# Substitutions in a minibinder against a Flavobacteriales ABC transporter ATPase

This site on an ABC transporter ATPase from Flavobacteriales mixes exposed hydrophobic side chains with charged residues and stretches of loop backbone. A binder has to cover the greasy surface without leaving the neighbouring polar groups stripped of water and short of partners.

Target sequence: MQQSYNLFESLGNTSKVWLYLAERRLSDEEVRFTLENLSGFNATWSAHGKKLNSNATVLFNHIIVLAVDETLEVASGCSIDSSVHAIKKIGSALNVDFFNRMNVLVWNETDFMLVPFSQIRKNKGINYLNPLVSTLGEIRENWIIQS

Starting sequence of the 65-residue, two-helix binder: NKIIKKIIKIIYEILKNIIKEEFQIYQKKAKESGDNDEAEDIAFYLLFLYQNIERLYYSLMKKLQ

Backbone model:
């Protein structure tokens, strides 16, 4: 949780975010590969011919986070489409699906664990990351919710 | 074409925001009530709905290229 508190420190709380949760834990080498590809993509990520004020990373060996501070340039439909293609390319290279929304990350007091949401529906007191956050402010302040 | 894509994007963003807000409401309701199985089931179906709307959006945008 401390790592998400300062996430993308230069971007404002209203920045839009997109989350892509891997269907398995990524190794440290897979995280480095993912970070390299995200860095390459982010360097030229643009809308209407102008560079977006954006950033991207991998958290907890599980989740890709993309963010755009839209105070200057707003992400277009084409910009969002290109980011989805970039994530699909990474997933194909690693043989990992990043587009299954039916898993969540559960906090077990030492690490985040990947769990199908169906397994936590009937169990109370489980802390997990909200899979539907859409702003950086939510990640910084309200990302963990309890079943 | 361009106008149709713009309308679809606007609708998509509205639907995502509605689903997100409803998901938060029902997760809070489930947390505050120790045995509110219905609120938990609704939260699950909202997450499933979110996934399906996202998949539909990308399918539509691909066809309109």
């Amino acid at each position: 949780m401390q790592q998400s508190y300062n996430l993308f420190e230069s971007l404002g709380n209203t920045s839009k975010v997109w989350l892509y949760l891997a269907e398995r834990r990524l190794s440290d080498e897979e995280v480095r590969f993912t970070l390299e590809n995200l860095s390459g993509f982010n360097a030229t990520w643009s809308a209407h011919g102008k560079k977006l004020n954006s950033n991207a990373t991998v958290l907890f060996n599980h989740i890709i986070v993309l963010a755009v501070d839209e105070t200057l340039e707003v992400a277009s439909g084409c910009s969002i489409d290109s980011s989805v293609h970039a994530i699909k390319k990474i997933g194909s290279a690693l043989n990992v699906d990043f587009f299954n929304r039916m898993n969540v990350l559960v906090w077990n007091e030492t690490d985040f664990m990947l769990v199908p949401f169906s397994q936590i529906r009937k169990n109370k007191g489980i802390n997990y990351l909200n899979p539907l956050v859409s702003t950086l402010g939510e990640i910084r302040e309200n990302w963990i919710i309890q079943s | 074409n361009k106008i149709i894509k713009k309308i679809i994007k606007i609708i998509y963003e509205i639907l995502k925001n509605i689903i997100k807000e409803e998901f938060q409401i029902y997760q809070k309701k489930a947390k505050e009530s120790g045995d509110n199985d219905e609120a938990e089931d609704i939260a699950f179906y909202l997450l499933f709905l979110y996934q399906n709307i996202e998949r539909l959006y990308y399918s539509l945008m691909k066809k309109l290229q």

Every structure and binding change here is a computational prediction, unconfirmed by measurement. Each design is built on the baseline, the best sequence so far, and compared with it. Substitutions are always in the binder.

## Design 1: I19T/G34F/Q51Y

I19T/G34F/Q51Y is predicted to weaken binding. Binder I19 and G34 only graze the target, whereas Q51 hydrogen-bonds to the backbone of target R101. Losing that bond is a plausible cause, but the variant cannot be placed reliably and the three effects are not separable.

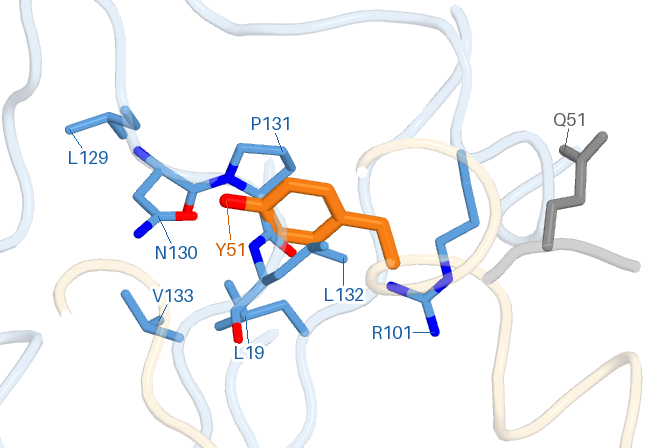
Q51Y overlaid on the baseline pose near target R101 and L132, with the old side chain gray, the new one orange and target residues blue. The close-ups each come from a single predicted structure, whose polar contacts are dashed; some don't hold up in repeat predictions, and the text doesn't count them.

## Design 2: K31I

K31I is expected to weaken binding. In helix 1, K31 rests against target Q146. Branched, nonpolar isoleucine may suit this polar spot poorly, though no dependable model shows its contacts.

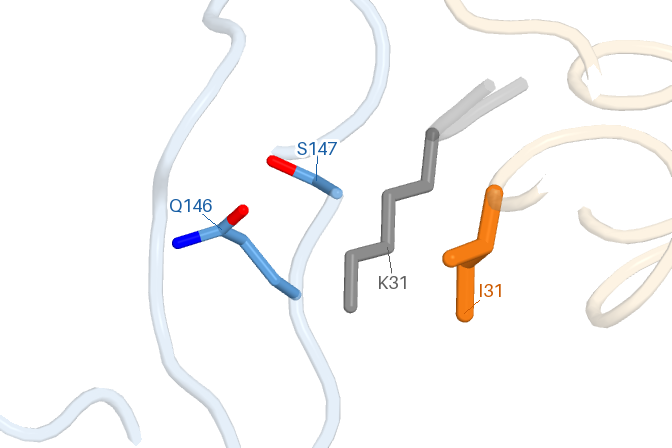
K31I beside target Q146 and S147.

## Design 3: F23E

The prediction for F23E is weaker binding. The F23 ring lies against target F117, P131 and L132. Glutamate's placement is uncertain, but it would bring a charge to a hydrophobic patch, where shedding water is probably costly.

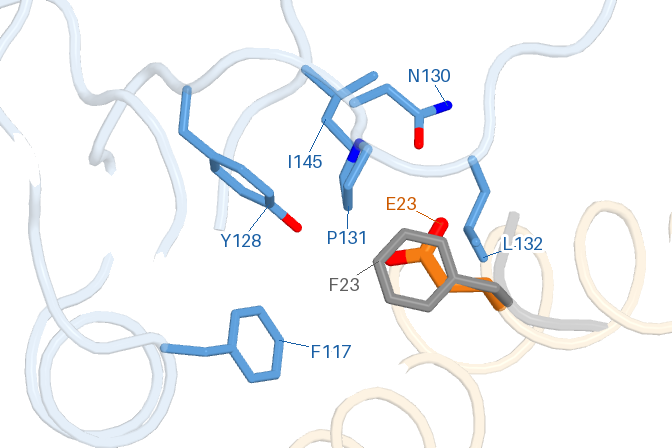
F23E with target F117, P131 and L132.

## Design 4: Y45F/F48L/Y50N/E54P

Together, Y45F/F48L/Y50N/E54P are predicted to weaken binding. In the baseline, Y45 has no steady partner, F48 touches target M102, Y50 covers target R101 and L132, and E54 forms a salt bridge with that arginine. The new contacts are unresolved. Proline removes the charge and may distort helix 2, although the other substitutions could contribute.

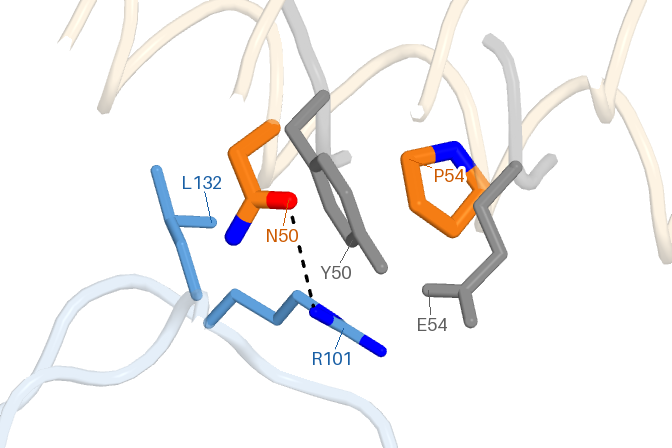
Y50N and E54P near target R101 and L132.

## Design 5: K31S

K31S is predicted to strengthen binding and becomes the baseline. Where lysine simply leans on target Q146, serine hydrogen-bonds to its backbone, which an isoleucine side chain cannot do. That may explain the difference. Elsewhere, binder Y57 gains a hydrogen bond to target D81, and binder E40 loses its packing against target R121.

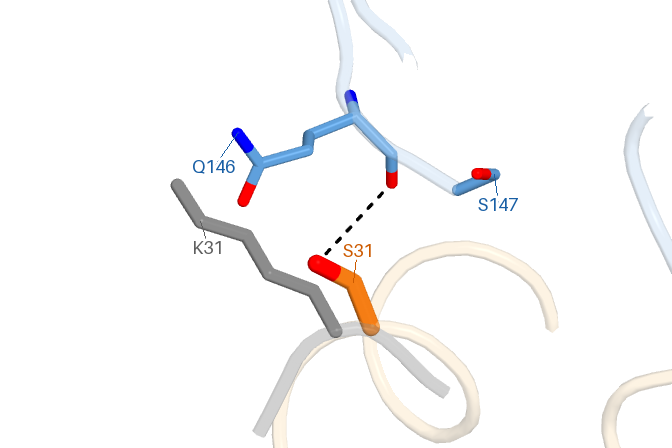
K31S beside target Q146 and S147.

## Design 6: Q51Y

On its own, Q51Y is predicted to weaken binding greatly. Glutamine's amide bonds to the backbone of target R101, and a bulky ring probably cannot reproduce that geometry. No reliable complex emerges, but the result suggests that Q51Y could account for design 1.

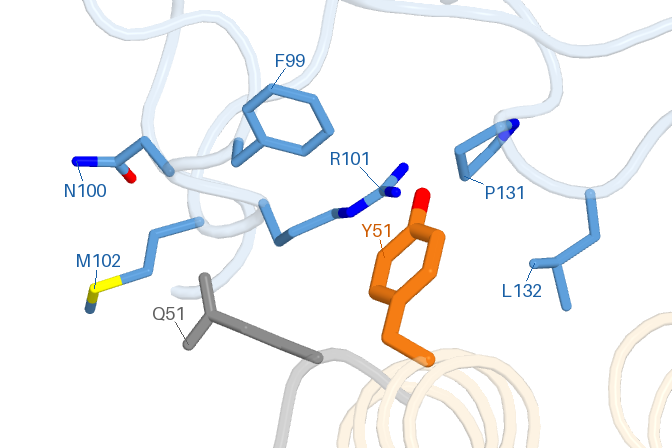
Q51Y among target N100, R101 and M102.

## Design 7: Y50M/Y58M

Y50M/Y58M strengthens predicted binding and is carried forward. M50 keeps tyrosine's contacts with target R101 and L132, while M58 retains target V84 and F99 but loses K88. Other contacts shift, with binder A43 now reaching target F117 and binder Y57 losing its hydrogen bond. Flexible methionines may let helix 2 settle more closely, though neither can be credited alone.

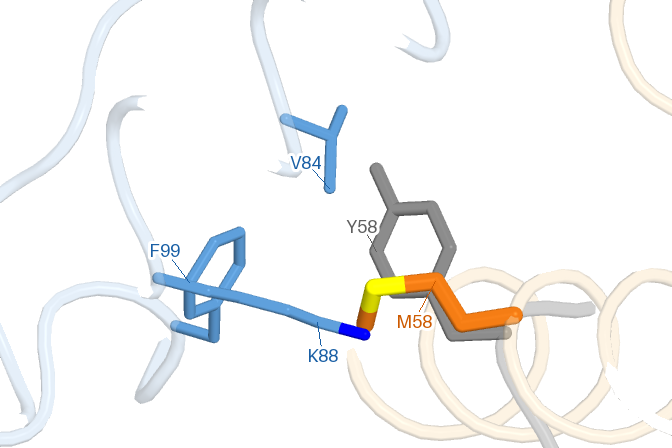
Y58M with target V84, K88 and F99.

## Design 8: L47M/Y57L

L47M/Y57L is expected to weaken binding sharply. L47 nestles among target M102, F117, P131 and L132, while Y57 only brushes target D81. Leucine's branched shape may matter in this hollow, but the paired change and an uncertain pose leave that open.

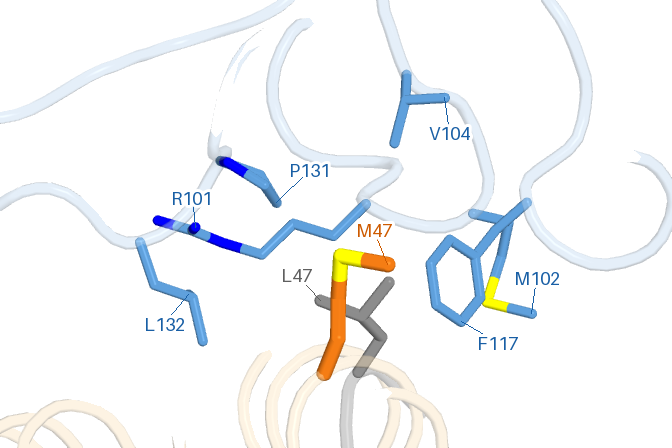
L47M among target M102, F117, P131 and L132.

## Design 9: K9Y

K9Y is predicted to strengthen binding and joins the baseline. Lysine touches only target G77, whereas tyrosine spreads across S76, G77 and I80. The broad ring probably benefits from the flat surface that glycine leaves accessible. Binder Y57 also regains its hydrogen bond to target D81.

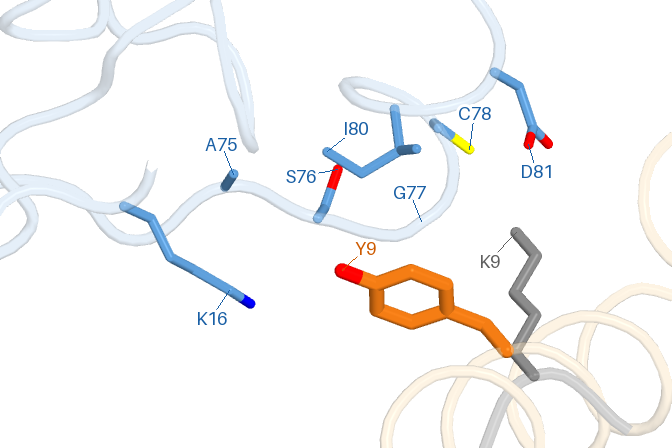
K9Y next to target S76, G77 and I80.

## Design 10: Y9R/I19L/K20A/L47K

Much weaker binding is predicted for Y9R/I19L/K20A/L47K. I19 is peripheral, but the other substitutions remove the Y9 ring, delete K20's hydrogen bond to target S134 and salt bridge to target E138, and put a charge at hydrophobic position 47. Any of these could hurt, and there is no trustworthy pose to distinguish them.

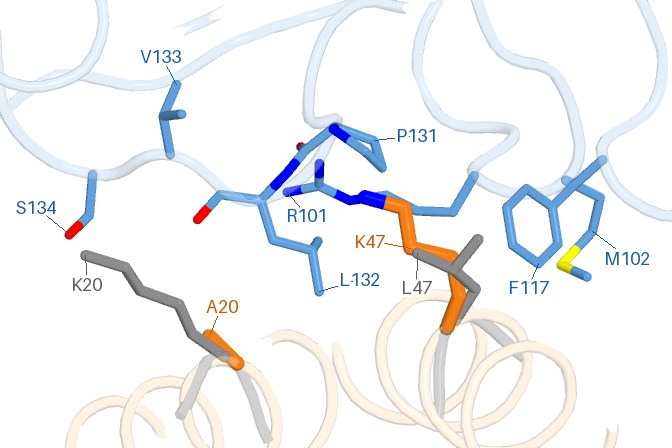
L47K and K20A overlaid on the baseline pose near target F117, L132 and S134.

## Design 11: D41K

D41K leaves predicted binding about the same and is not adopted. Aspartate's salt bridge with target R121 gives way to a glancing lysine contact. The bridge apparently adds little, perhaps because water competes for both charges.

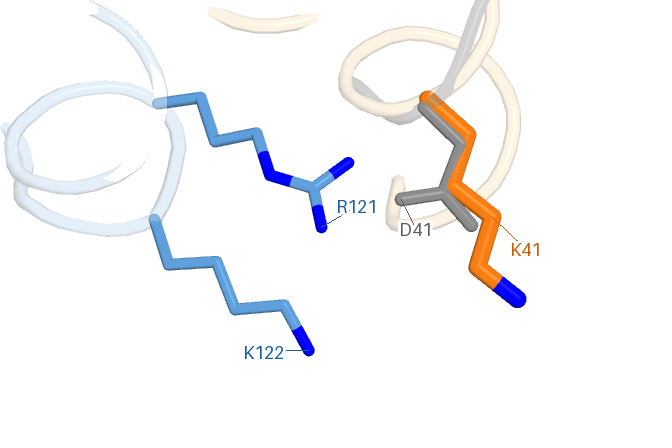
D41K near target R121 and K122.

## Design 12: F23Q/F44M/E54L

F23Q/F44M/E54L is computed to weaken binding severely. It takes the F23 ring off the hydrophobic patch, replaces the F44 ring lying against target M102, F117, S118 and R121, and removes the acid paired with target R101. The new contacts are unknown, but a cost from polarity at binder position 23 would agree with design 3.

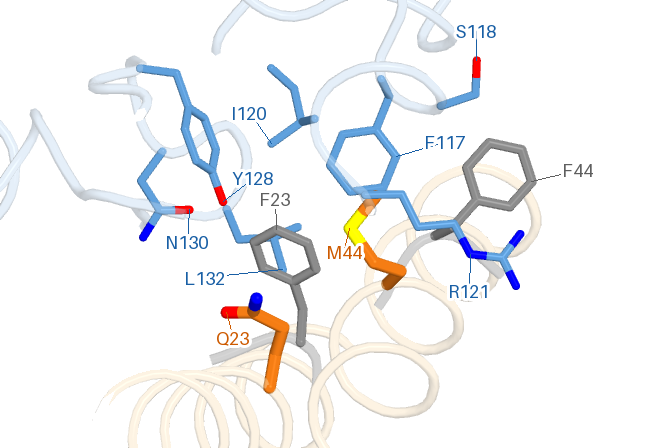
F44M and F23Q with target F117, R121 and L132.

## Design 13: Q65N

Q65N has essentially no effect on predicted binding, so the baseline stands. Neither amide holds a steady target contact from the binder's C-terminus in this comparison.

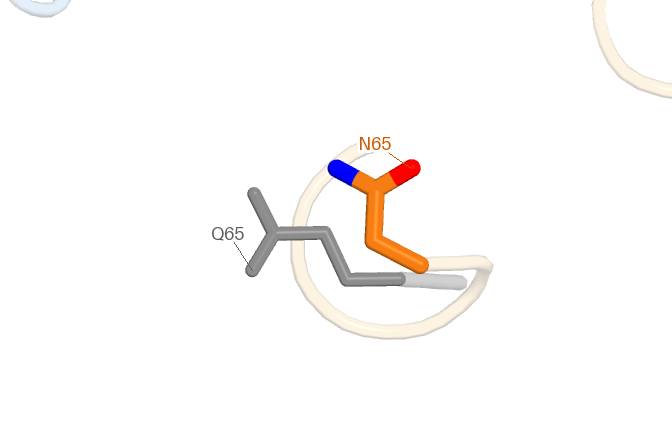
Q65N, with no target residue close enough to draw.

## Design 14: D37Q

With D37Q, binding is expected to stay about level, and aspartate is retained. Neither side chain engages the target consistently from this part of helix 2, which fits the indifference to charge.

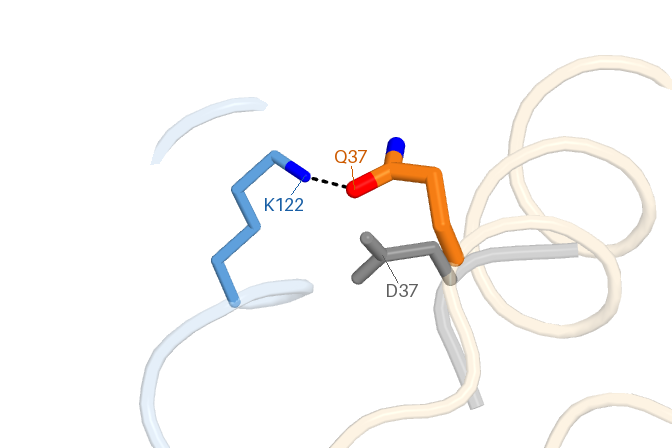
D37Q near target K122.

## Design 15: K6D/Q24N/G34E

K6D/Q24N/G34E is predicted to strengthen binding, and all three are kept. K6 has no steady partner, but D6 hydrogen-bonds to the backbone of target G77. Position 24 switches its hydrogen bond from target E138 to N130, and loop position 34 still only skims target K124.

Binder K5 also gains a salt bridge with target D81, while binder S31 and Y57 lose their hydrogen bonds. Better anchoring of helix 1 may outweigh those losses, though no substitution is isolated.

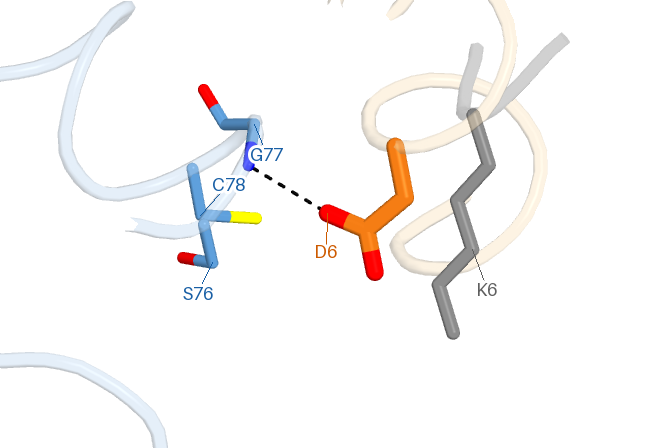
K6D beside target S76, G77 and C78.

## Design 16: D6S/Y9E/Q27Y/S31H

D6S/Y9E/Q27Y/S31H weakens predicted binding by a wide margin. In the baseline, D6 and Y9 hold the target around G77, Q27 engages target Y128, I145 and Q146, and S31 touches target S147. Disturbing both ends of helix 1 may be responsible, though the variant's arrangement remains undetermined.

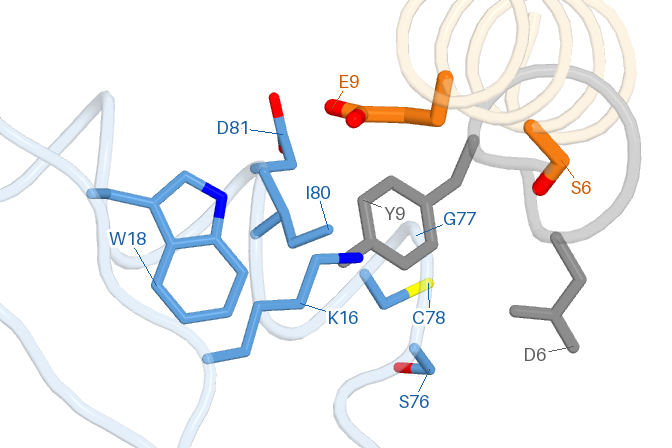
Y9E and D6S near target G77, I80 and D81.

## Design 17: K5L/F48Y/E54R

K5L/F48Y/E54R is predicted to weaken binding. L5 touches target G77 but gives up the salt bridge to D81, and Y48 keeps little of phenylalanine's contact with target M102. R54 trades the bridge with target R101 for a backbone hydrogen bond to target L19 and packing against Y20. Binder F23, M50 and M58 also lose some packing, so the new contacts seem insufficient compensation.

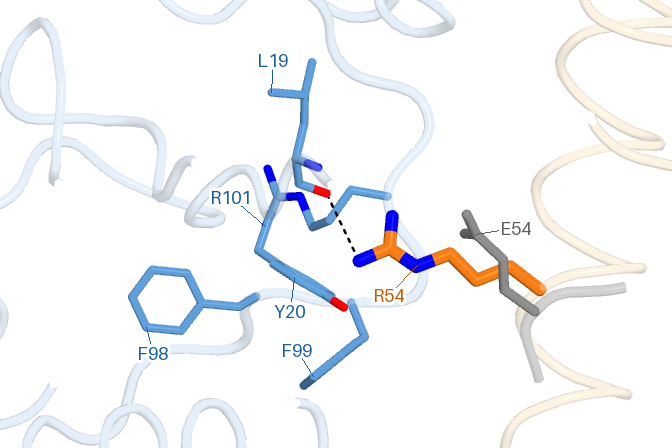
E54R with target L19, Y20 and R101.

## Design 18: E40L/D41K/F44E/E54D

Stronger binding is predicted for E40L/D41K/F44E/E54D, which becomes the baseline. L40 exchanges a salt bridge with target K124 for packing against F117 and R121. K41 touches target R121 without aspartate's bridge, while E44 forms one, keeping contact with target F117 and S118 but losing M102. D54 preserves the bridge to target R101.

Binder D37 now also pairs with target R121. Surrounding that arginine with acids and nonpolar contact may explain the joint gain, despite binder K16 approaching the like charge of target R101.

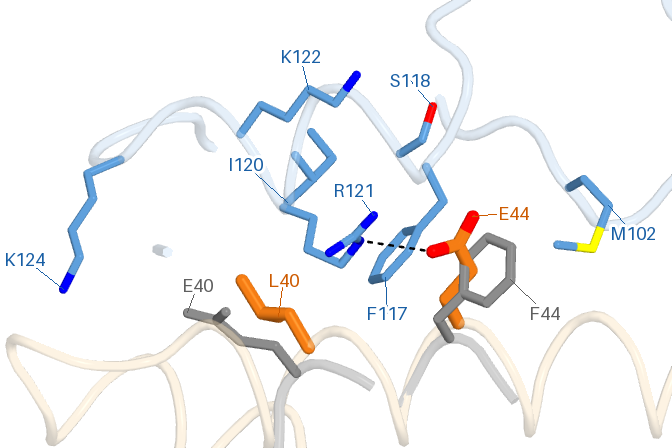
F44E and E40L around target F117, S118 and R121.

## The resulting binder

Design 18 is the best overall and is predicted to bind far more strongly than the start. It carries K6D/K9Y/Q24N/K31S/G34E/E40L/D41K/F44E/Y50M/E54D/Y58M.

Final sequence: NKIIKDIIYIIYEILKNIIKEEFNIYQKKASESEDNDEALKIAEYLLFLMQNIDRLYMSLMKKLQ

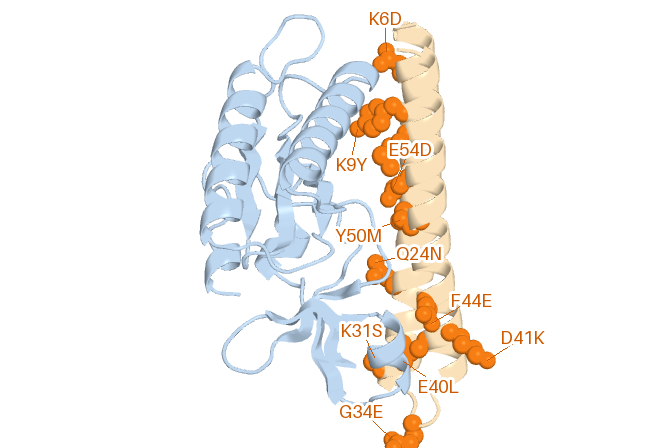
The whole final complex, with the target pale blue, the binder pale orange and side chains that differ from the start as orange spheres.

## What this target wants from a binder

The predictions favor a hydrophobic centre, with binder F23 and L47 on target F117, P131 and L132, supported by binder F48 and methionines at 50 and 58. Single substitutions support tyrosine at binder position 9, a small hydroxyl side chain at 31 and glutamine at 51.

Around that centre, the models favor matched polar partners: an acid at binder 54 for target R101, an acid at 44 with leucine at 40 for target R121, lysines at 5 and 20 for target D81 and E138, and hydrogen-bonding residues at 6 and 24. These preferences rest on combined substitutions and are less certain individually.

The predictions argue against charge at binder position 23 and probably 47, a bulky ring at 51, isoleucine at 31 and, tentatively, losing the acid at 54.